Replacements in a minibinder against phosphoadenosine 5'-phosphosulfate reductase

The target was phosphoadenosine 5'-phosphosulfate reductase from Actinomycetota.

Target sequence: MTTFTPPDPAVVEAMSAEDVLRFCLESFPGKVALACSFQKEETVLLDMLFALDPSARVFAIDTHYLFPETYELWRQVEQRYGTKVELFEGPSAAQLTETHGEQLWDREPDLYLAIAKVEPLARALGGLGAWITGVRREQSPTRANAPKLGWDTAHELWKANPLADWSDERCWAYIRERELPYNPLHDDGYESIGDTHSTQRGAGREGRWAGTDRTECGLHVEEPSS

Starting binder sequence: MLTKEEVIKRLKKMQEEADPDEPEFAIKFLKEGGLDYEMIHVNLSKGFEPEPEDDEILSVEQVIKILKKHPGDDNIAIVPKEELEELADW

Predicted structure:
């Protein structure tokens, strides 16, 4: 560990999203990357990040189950910003089925996440001093206390959430004002967009993992009592 | 990825630093070169006593015992519940 000393948490909390990004870029030159899942939050962050540093690093995880719209946005982002998103893959669909059987995400969602996303994320974070995500406090109760900058104990590096205090409305205002490319599934009632097998239309995170035990899927308002 | 000894050190440190509002996480054992693994859910609260009939969530002490029984498996990841929830949105 170098002699990096983080600012006082109150100072960080007062920073704008752009100030948080600038702080990361200056503190860890060449060792900062945006984790991009191509949702509206990353649409905002990509624009801010490339305005600050045209050579900024961005990575994505390809589970091999993303929507065609997501892959097309990926291409558009690379073209718009003149960049190459660093690719980290989960196992192929065939390899996953052969090893764990059909529909692992339904049967054992935490195991699926570990294989398809946690492992590739760990590879992506290797060698970084900080990573940037689109986490916002409004997204869920478990995120209500997400800091704008904190220590990621599991990966042993700094994690920045520059949009932590942003509302959904503020994200869209930023996108619309600048006419930024975004995942068009948002226009079709998808509020959270991930893998094809675990994404459905719905407000907020209710459209994720519907019909599984993951994140209260069987407990939401539309399930009949049993 | 971590060795058993590194995981044990981190579990003890995580138990000392645990957020009382979010006391659980999962440990993934990833065998070298494969996708096969075991997921263990851990409650970090000191003195946590799982129900004898319901062992889906283990104490740190129980996890340490399991890790010591595993024959030379040094490809282990620690996965906080918050990370699983975040990645579920990806």
């Amino acid at each position: 560990m170098t002699t990096f000393t983080p600012p006082d948490p109150a100072v960080v909390e007062a920073m704008s999203a752009e100030d948080v990004l600038r702080f990361c870029l200056e503190s860890f030159p060449g060792k900062v990357a945006l984790a991009c899942s191509f949702q509206k939050e990353e649409t905002v962050l990509l624009d801010m990040l490339f305005a600050l540093d045209p050579s900024a690093r961005v990575f994505a995880i390809d589970t091999h189950y993303l929507f065609p719209e997501t892959y097309e946005l990926w291409r558009q982002v690379e073209q718009r910003y003149g960049t190459k998103v660093e690719l980290f893959e989960g196992p192929s669909a065939a390899q996953l089925t052969e090893t764990h059987g059909e529909q692992l995400w339904d049967r054992e969602p935490d195991l699926y996440l570990a294989i398809a996303k946690v492992e590739p994320l760990a590879r992506a974070l290797g060698g970084l001093g900080a990573w940037i995500t689109g986490v916002r406090r409004e997204q869920s109760p478990t995120r209500a206390n997400a800091p704008k900058l904190g220590w990621d104990t599991a990966h042993e590096l700094w994690k920045a959430n520059p949009l932590a205090d942003w509302s959904d409305e503020r994200c869209w205002a930023y996108i619309r004002e600048r006419e930024l490319p975004y995942n068009p599934l948002h226009d079709d009632g998808y509020e959270s967009i991930g893998d094809t097998h675990s994404t459905q239309r719905g407000a907020g995170r209710e459209g994720r993992w519907a019909g599984t035990d993951r994140t209260e899927c069987g407990l939401h308002v539309e399930e009949p009592s049993s | 990825m971590l060795t058993k000894e590194e995981v044990i050190k981190r579990l003890k440190k995580m138990q000392e630093e645990a957020d009382p509002d979010e006391p659980e996480f999962a440990i993934k054992f990833l065998k070298e070169g494969g996708l096969d693994y075991e997921m263990i859910h851990v409650n970090l609260s000191k003195g946590f006593e799982p129900e004898p009939e319901d062992d889906e969530i283990l104490s740190v002490e129980q996890v340490i015992k399991i890790l010591k029984k595993h024959p030379g498996d040094d490809n282990i990841a620690i996965v906080p519940k918050e990370e699983l929830e975040e990645l579920a949105d990806w």

All structures and effects described here are model predictions, and none was tested experimentally.

The first mutant, combining L84W, A88I and D89W, was predicted to be strongly affinity-reducing. No reliable pose emerged. Binder Asp89 had formed salt bridges with target Arg143 and Arg205, which tryptophan cannot make, and the added bulk may have crowded the site. The starting binder remained the parent sequence.

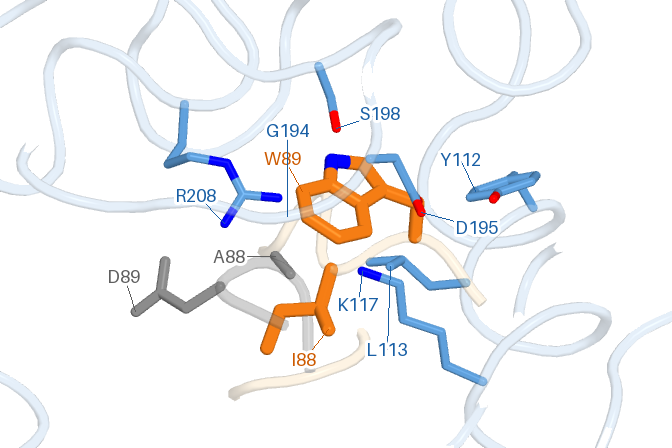
D89W and A88I laid onto the earlier pose near target Leu113, Lys117 and Arg208, with old side chains gray, new ones orange and target residues blue. In every panel, a dashed line is a polar contact in that particular model; the text follows the consensus of the predictions, so the two can differ.

Given K28V, P80S and E86D, the binder was expected to bind better. In the binder's third helix, Glu86 had packed against target Val135 and paired with Lys159, whereas the shorter Asp86 bridged both Arg143 and Lys159, a plausible source of the gain. Binder Val28 and Ser80 only grazed the target, and the pose shifted. This mutant became the parent sequence.

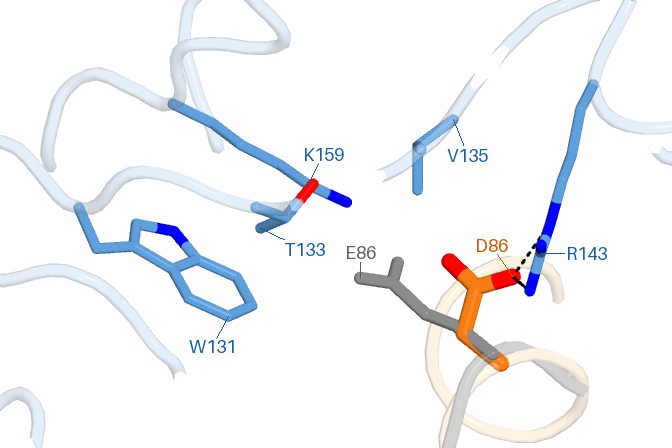
E86D with target Val135, Arg143 and Lys159.

The predicted effect of H41Y, L87K and A88G on binding was unfavorable. Binder Tyr41 gained a hydrogen bond to target Asp110, but Lys87 gave up the leucine's packing against target Lys117, Val118 and Leu121. A charge probably suited this largely nonpolar patch poorly, although Gly88 may also have destabilized the binder's helix.

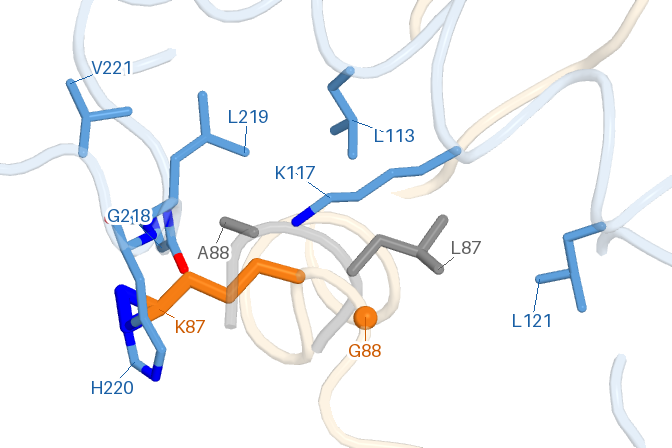
L87K and A88G with target Leu113, Lys117 and Leu121.

The model estimated that D86K with A88G diminished binding. Binder Lys86 lay against target Thr133 and Val135 without the former salt bridges to Arg143 and Lys159, where its positive charge was presumably unwelcome. Binder Gly88 gained a backbone hydrogen bond to target Arg208, evidently without compensating.

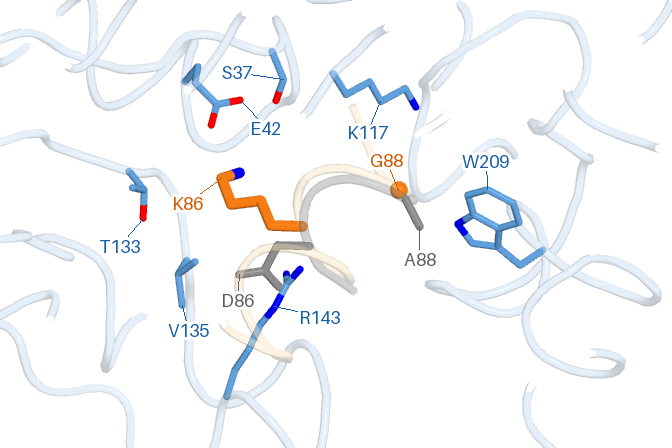
D86K and A88G with target Thr133, Val135 and Arg143.

With M14L, L35K and W90F, the target was predicted to be held much more weakly. Binder Lys35 lost the leucine's contacts with target Pro91 and His100, and Leu14 made no stable contact. The binder's terminal Phe90 still occupied the pocket at target Ala35, Ser37 and Ile61, but lacked the backbone hydrogen bond to Lys117. The pose moved, and no single cause could be assigned.

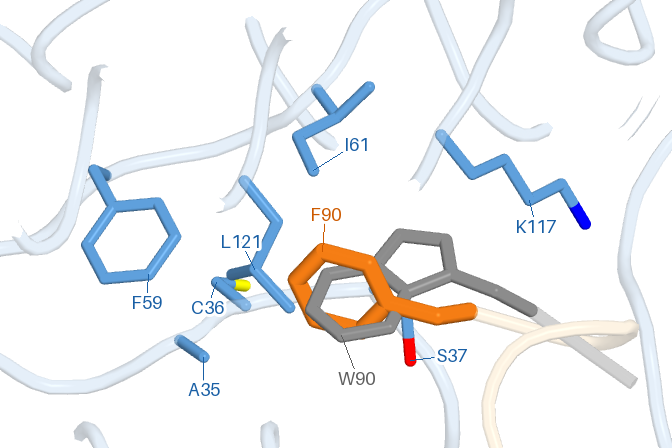
W90F with target Ala35, Ile61 and Lys117.

The pair F25L and L35V was predicted to be roughly affinity-neutral. Binder Leu25 lost the ring's contact with target Ala154. Binder Val35 kept the contacts with target Pro91 and His100 and added Gln95, Thr99 and Ile115, suggesting that a smaller hydrophobic residue could serve in this loop. The parent sequence was retained.

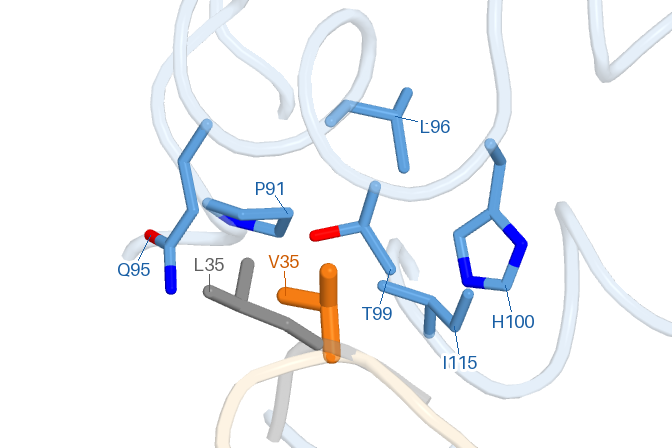
L35V with target Pro91, Thr99, His100 and Ile115.

A binder carrying Y37F and A77G was expected to bind far better. On the binder's second strand, Tyr37 had touched target Asp110, Leu111 and Ala114 and hydrogen-bonded to the Leu111 backbone. Phe37 instead packed against target Leu111, Ala114, Ile115 and Glu119, so removing the hydroxyl may have let the ring settle onto this mostly hydrophobic surface. Binder Gly77 made no lasting contact but could have assisted the shift in pose, which brought Lys13 and Glu17 of the binder's first helix against target Thr153. This mutant became the parent sequence.

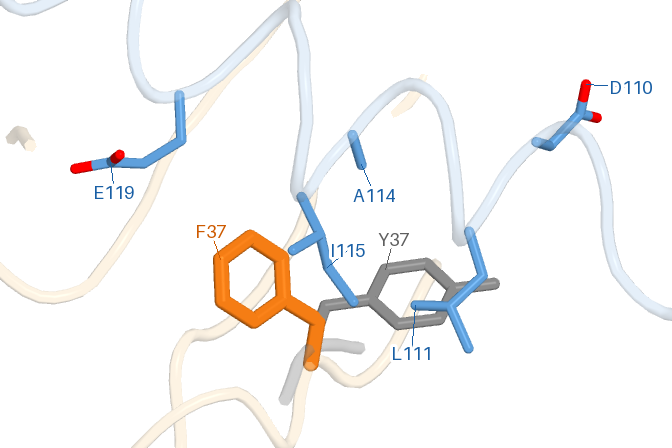
Y37F with target Leu111, Ala114, Ile115 and Glu119.

For K13E with W90F, the computed effect on binding was highly unfavorable. Binder Lys13 had rested on target Thr153, while Glu13 placed a negative charge near target Glu156. Binder Phe90 lost the tryptophan's contacts with target Phe59, Leu121 and Trp131. Both repulsion and an underfilled pocket were plausible causes.

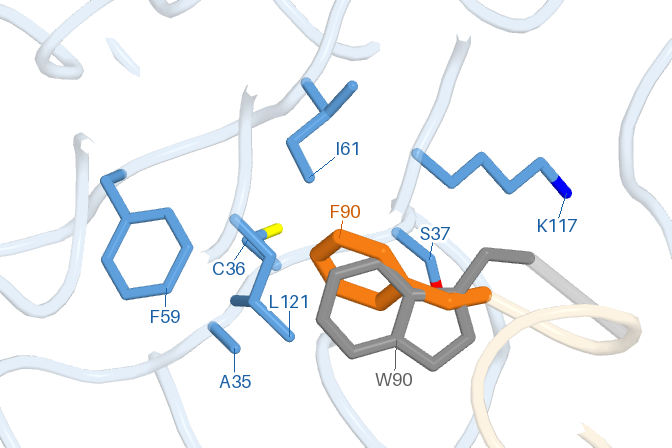
W90F with target Phe59, Ile61 and Leu121.

By the model's estimate, E17R, F37K and A88Y greatly diminished binding. Binder Arg17 preserved the hydrogen bond to target Thr153, but Lys37 lost all the ring's packing, probably the main cost. Binder Tyr88 retained the alanine's contact with target Leu113 but not with Trp209, and the pose shifted.

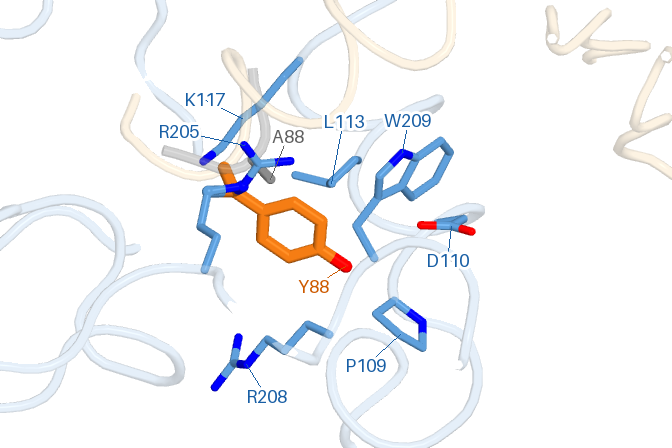
A88Y with target Leu113, Arg208 and Trp209.

Had E22D, E83L and D89N been adopted, the target was expected to be held about equally tightly. Binder position 22 stayed clear of the target. Binder Leu83 traded a salt bridge with target Lys159 for packing against Leu121, while keeping Trp131. Binder Asn89 lost the salt bridge to target Arg143 and formed a backbone hydrogen bond to Ser192. These changes may have offset one another, and the parent sequence was kept.

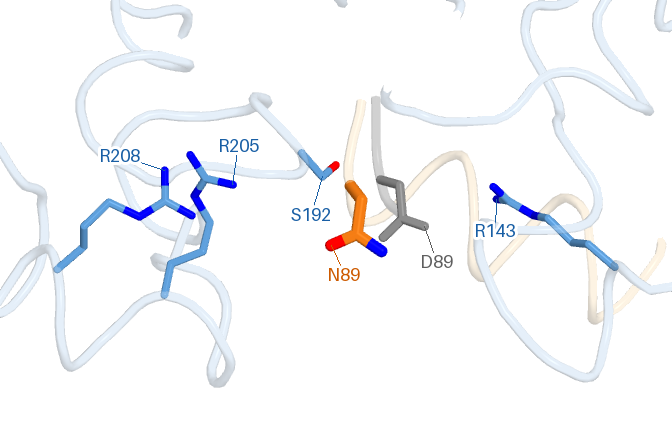
D89N with target Arg143, Ser192 and Arg205.

The combination of E56D and A88K was classed as approximately affinity-neutral in the predictions. Binder position 56 made no stable contact in either form. Binder Lys88 still touched target Leu113, though no longer Trp209, and binder Glu83 and Asp86 lost their salt bridges to target Lys159. The contacts did not explain why these losses were tolerated. The parent sequence stood.

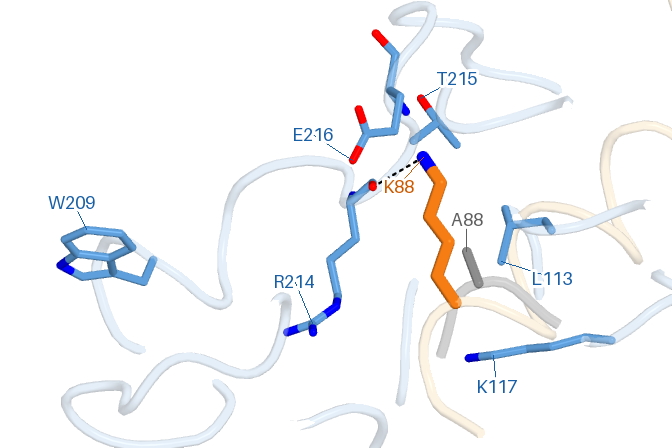
A88K with target Leu113, Lys117 and Trp209.

Given P23F, I27V and D89F, the binder was predicted to bind worse. Binder Phe23 stayed off the target, and Val27 lost the isoleucine's contact with target Asp110. Binder Phe89 packed against target Arg205, Arg208 and Trp209 but forfeited the Arg143 salt bridge, suggesting that aromatic packing was a poor substitute for a polar group among these arginines.

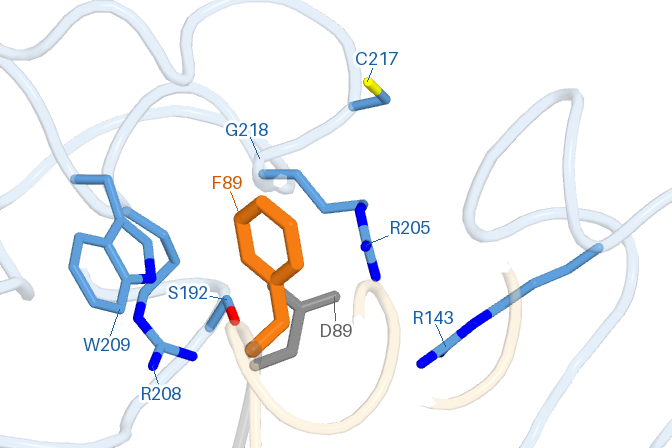
D89F with target Arg143, Arg205, Arg208 and Trp209.

The modelled effect of E17T and L87Q on binding was strongly unfavorable. The mutant gave no dependable pose, so its contacts could not be assessed. Binder Glu17 had hydrogen-bonded to target Thr153, and Leu87 had covered target Val118 and Leu121, a surface likely ill suited to a polar amide.

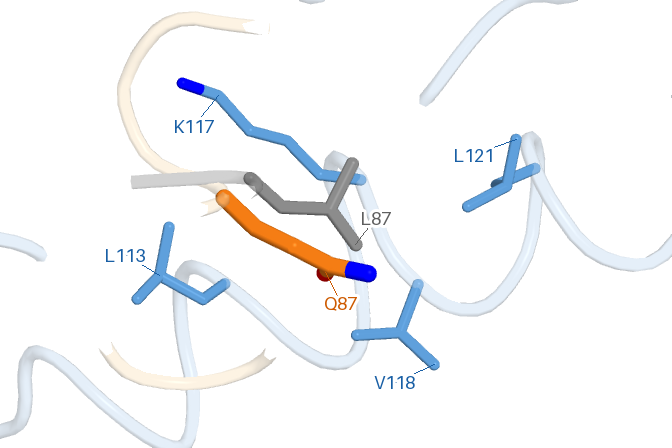
L87Q with target Lys117, Val118 and Leu121.

The model estimated that L87E with W90F sharply diminished binding. Binder Glu87 left target Lys117, Val118 and Leu121 and touched only Leu113. Binder Phe90 lost target Ser37, Phe59 and the backbone hydrogen bond to Lys117. Two neighboring hydrophobic anchors thus appeared to have been compromised together.

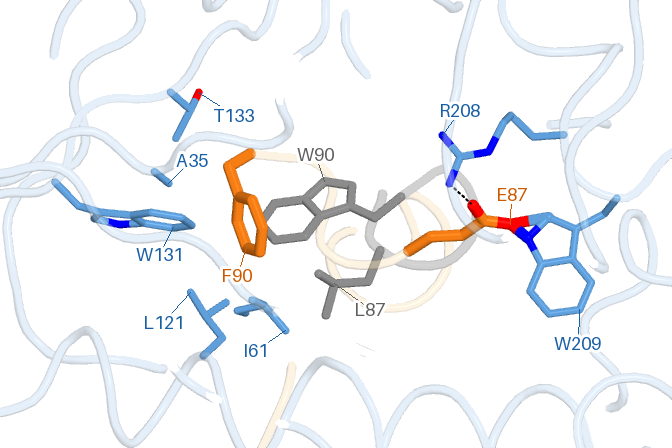
W90F and L87E, with the old binder laid onto the new pose, near target Ile61, Leu121 and Trp131.

With F29A, E56T and L87F, a much weaker hold on the target was predicted. Binder Ala29 lost the ring's packing against target Val118, and Thr56 made no stable contact. Binder Phe87 reproduced the leucine's contacts, so the cost may have come from removing the first-strand ring at position 29, although a poorer fit at 87 could not be excluded.

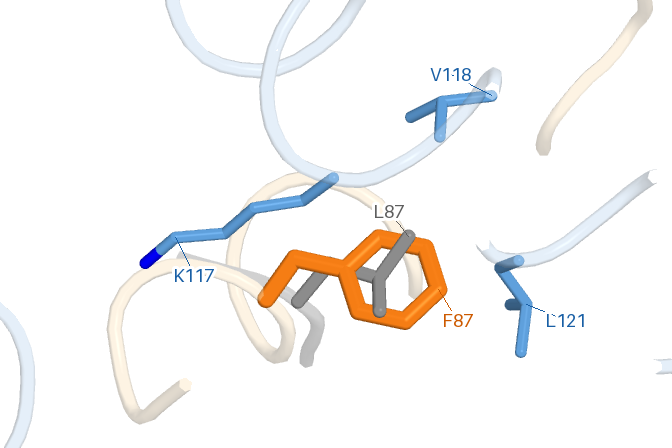
L87F with target Lys117, Val118 and Leu121.

The set F25W, H41Y and D89E was computed to be essentially affinity-neutral. Binder Trp25 only brushed target Leu219. Binder Tyr41 hydrogen-bonded to target Asp110, while binder Lys81 lost its salt bridge to that residue. Binder Glu89 paired with target Arg205 rather than Arg143, apparently an adequate exchange. The parent sequence was unchanged.

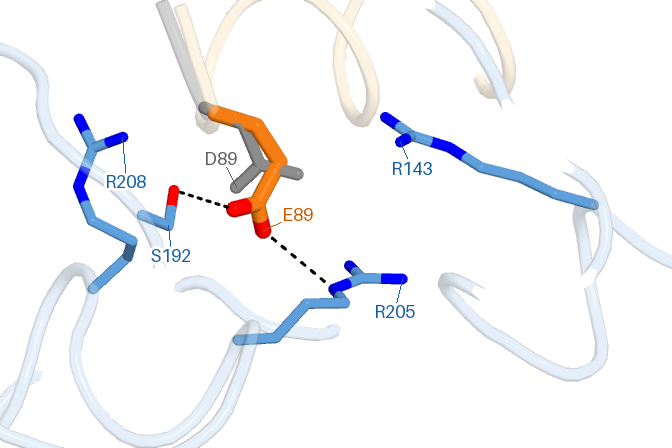
D89E with target Arg143, Ser192 and Arg205.

On receiving E22K, L84T and D86N, the binder was expected to bind far worse. Binder Lys22 gained a hydrogen bond to the backbone of target Thr142, but Thr84 kept only target Leu113 and lost Asp110. Binder Asn86 replaced the salt bridges to target Arg143 and Lys159 with a hydrogen bond to Arg143. The pose shifted, and the lost charge probably contributed to the decline.

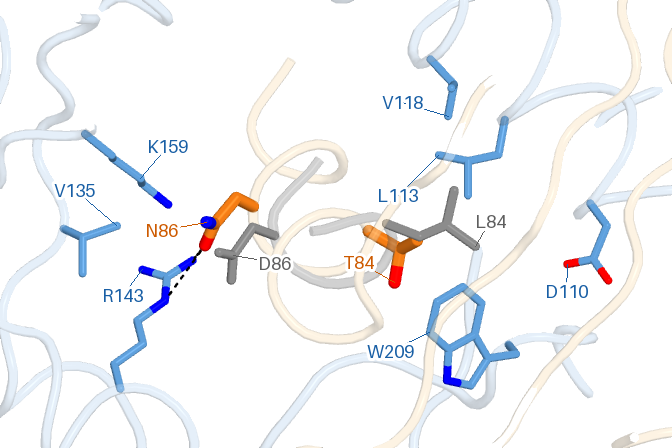
L84T and D86N with target Asp110, Leu113, Arg143 and Lys159.

The best design carried K28V, Y37F, A77G, P80S and E86D. It was predicted to bind far better than the starting binder, with a confidently modelled interface.

Final binder sequence: MLTKEEVIKRLKKMQEEADPDEPEFAIVFLKEGGLDFEMIHVNLSKGFEPEPEDDEILSVEQVIKILKKHPGDDNIGIVSKEELEDLADW

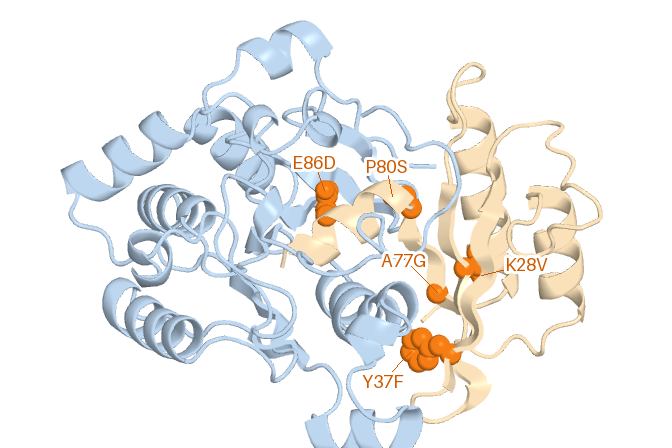
The final complex, with the target pale blue, the binder pale orange and side chains differing from the start shown as orange spheres.

Because replacements were always combined, the preferences at individual positions remained inferences. The predictions favored an interface carried largely by the binder's C-terminal end: Trp90 in the pocket lined by target Phe59, Ile61, Leu121 and Trp131, Leu87 against target Val118 and Leu121, and Asp86 between target Arg143 and Lys159. Binder position 89 appeared to need an acidic or small polar side chain, while position 88 accommodated alanine or lysine. Along the target surface from Pro91 to Glu119, the predictions favored phenylalanine at binder positions 29 and 37 and leucine or valine at 35. They argued against charged or polar residues at binder positions 35, 37 and 87, loss of the acid at 86, glycine at 88, aromatic rings at 89, an acid at 13 near target Glu156, and shrinking binder Trp90 to phenylalanine.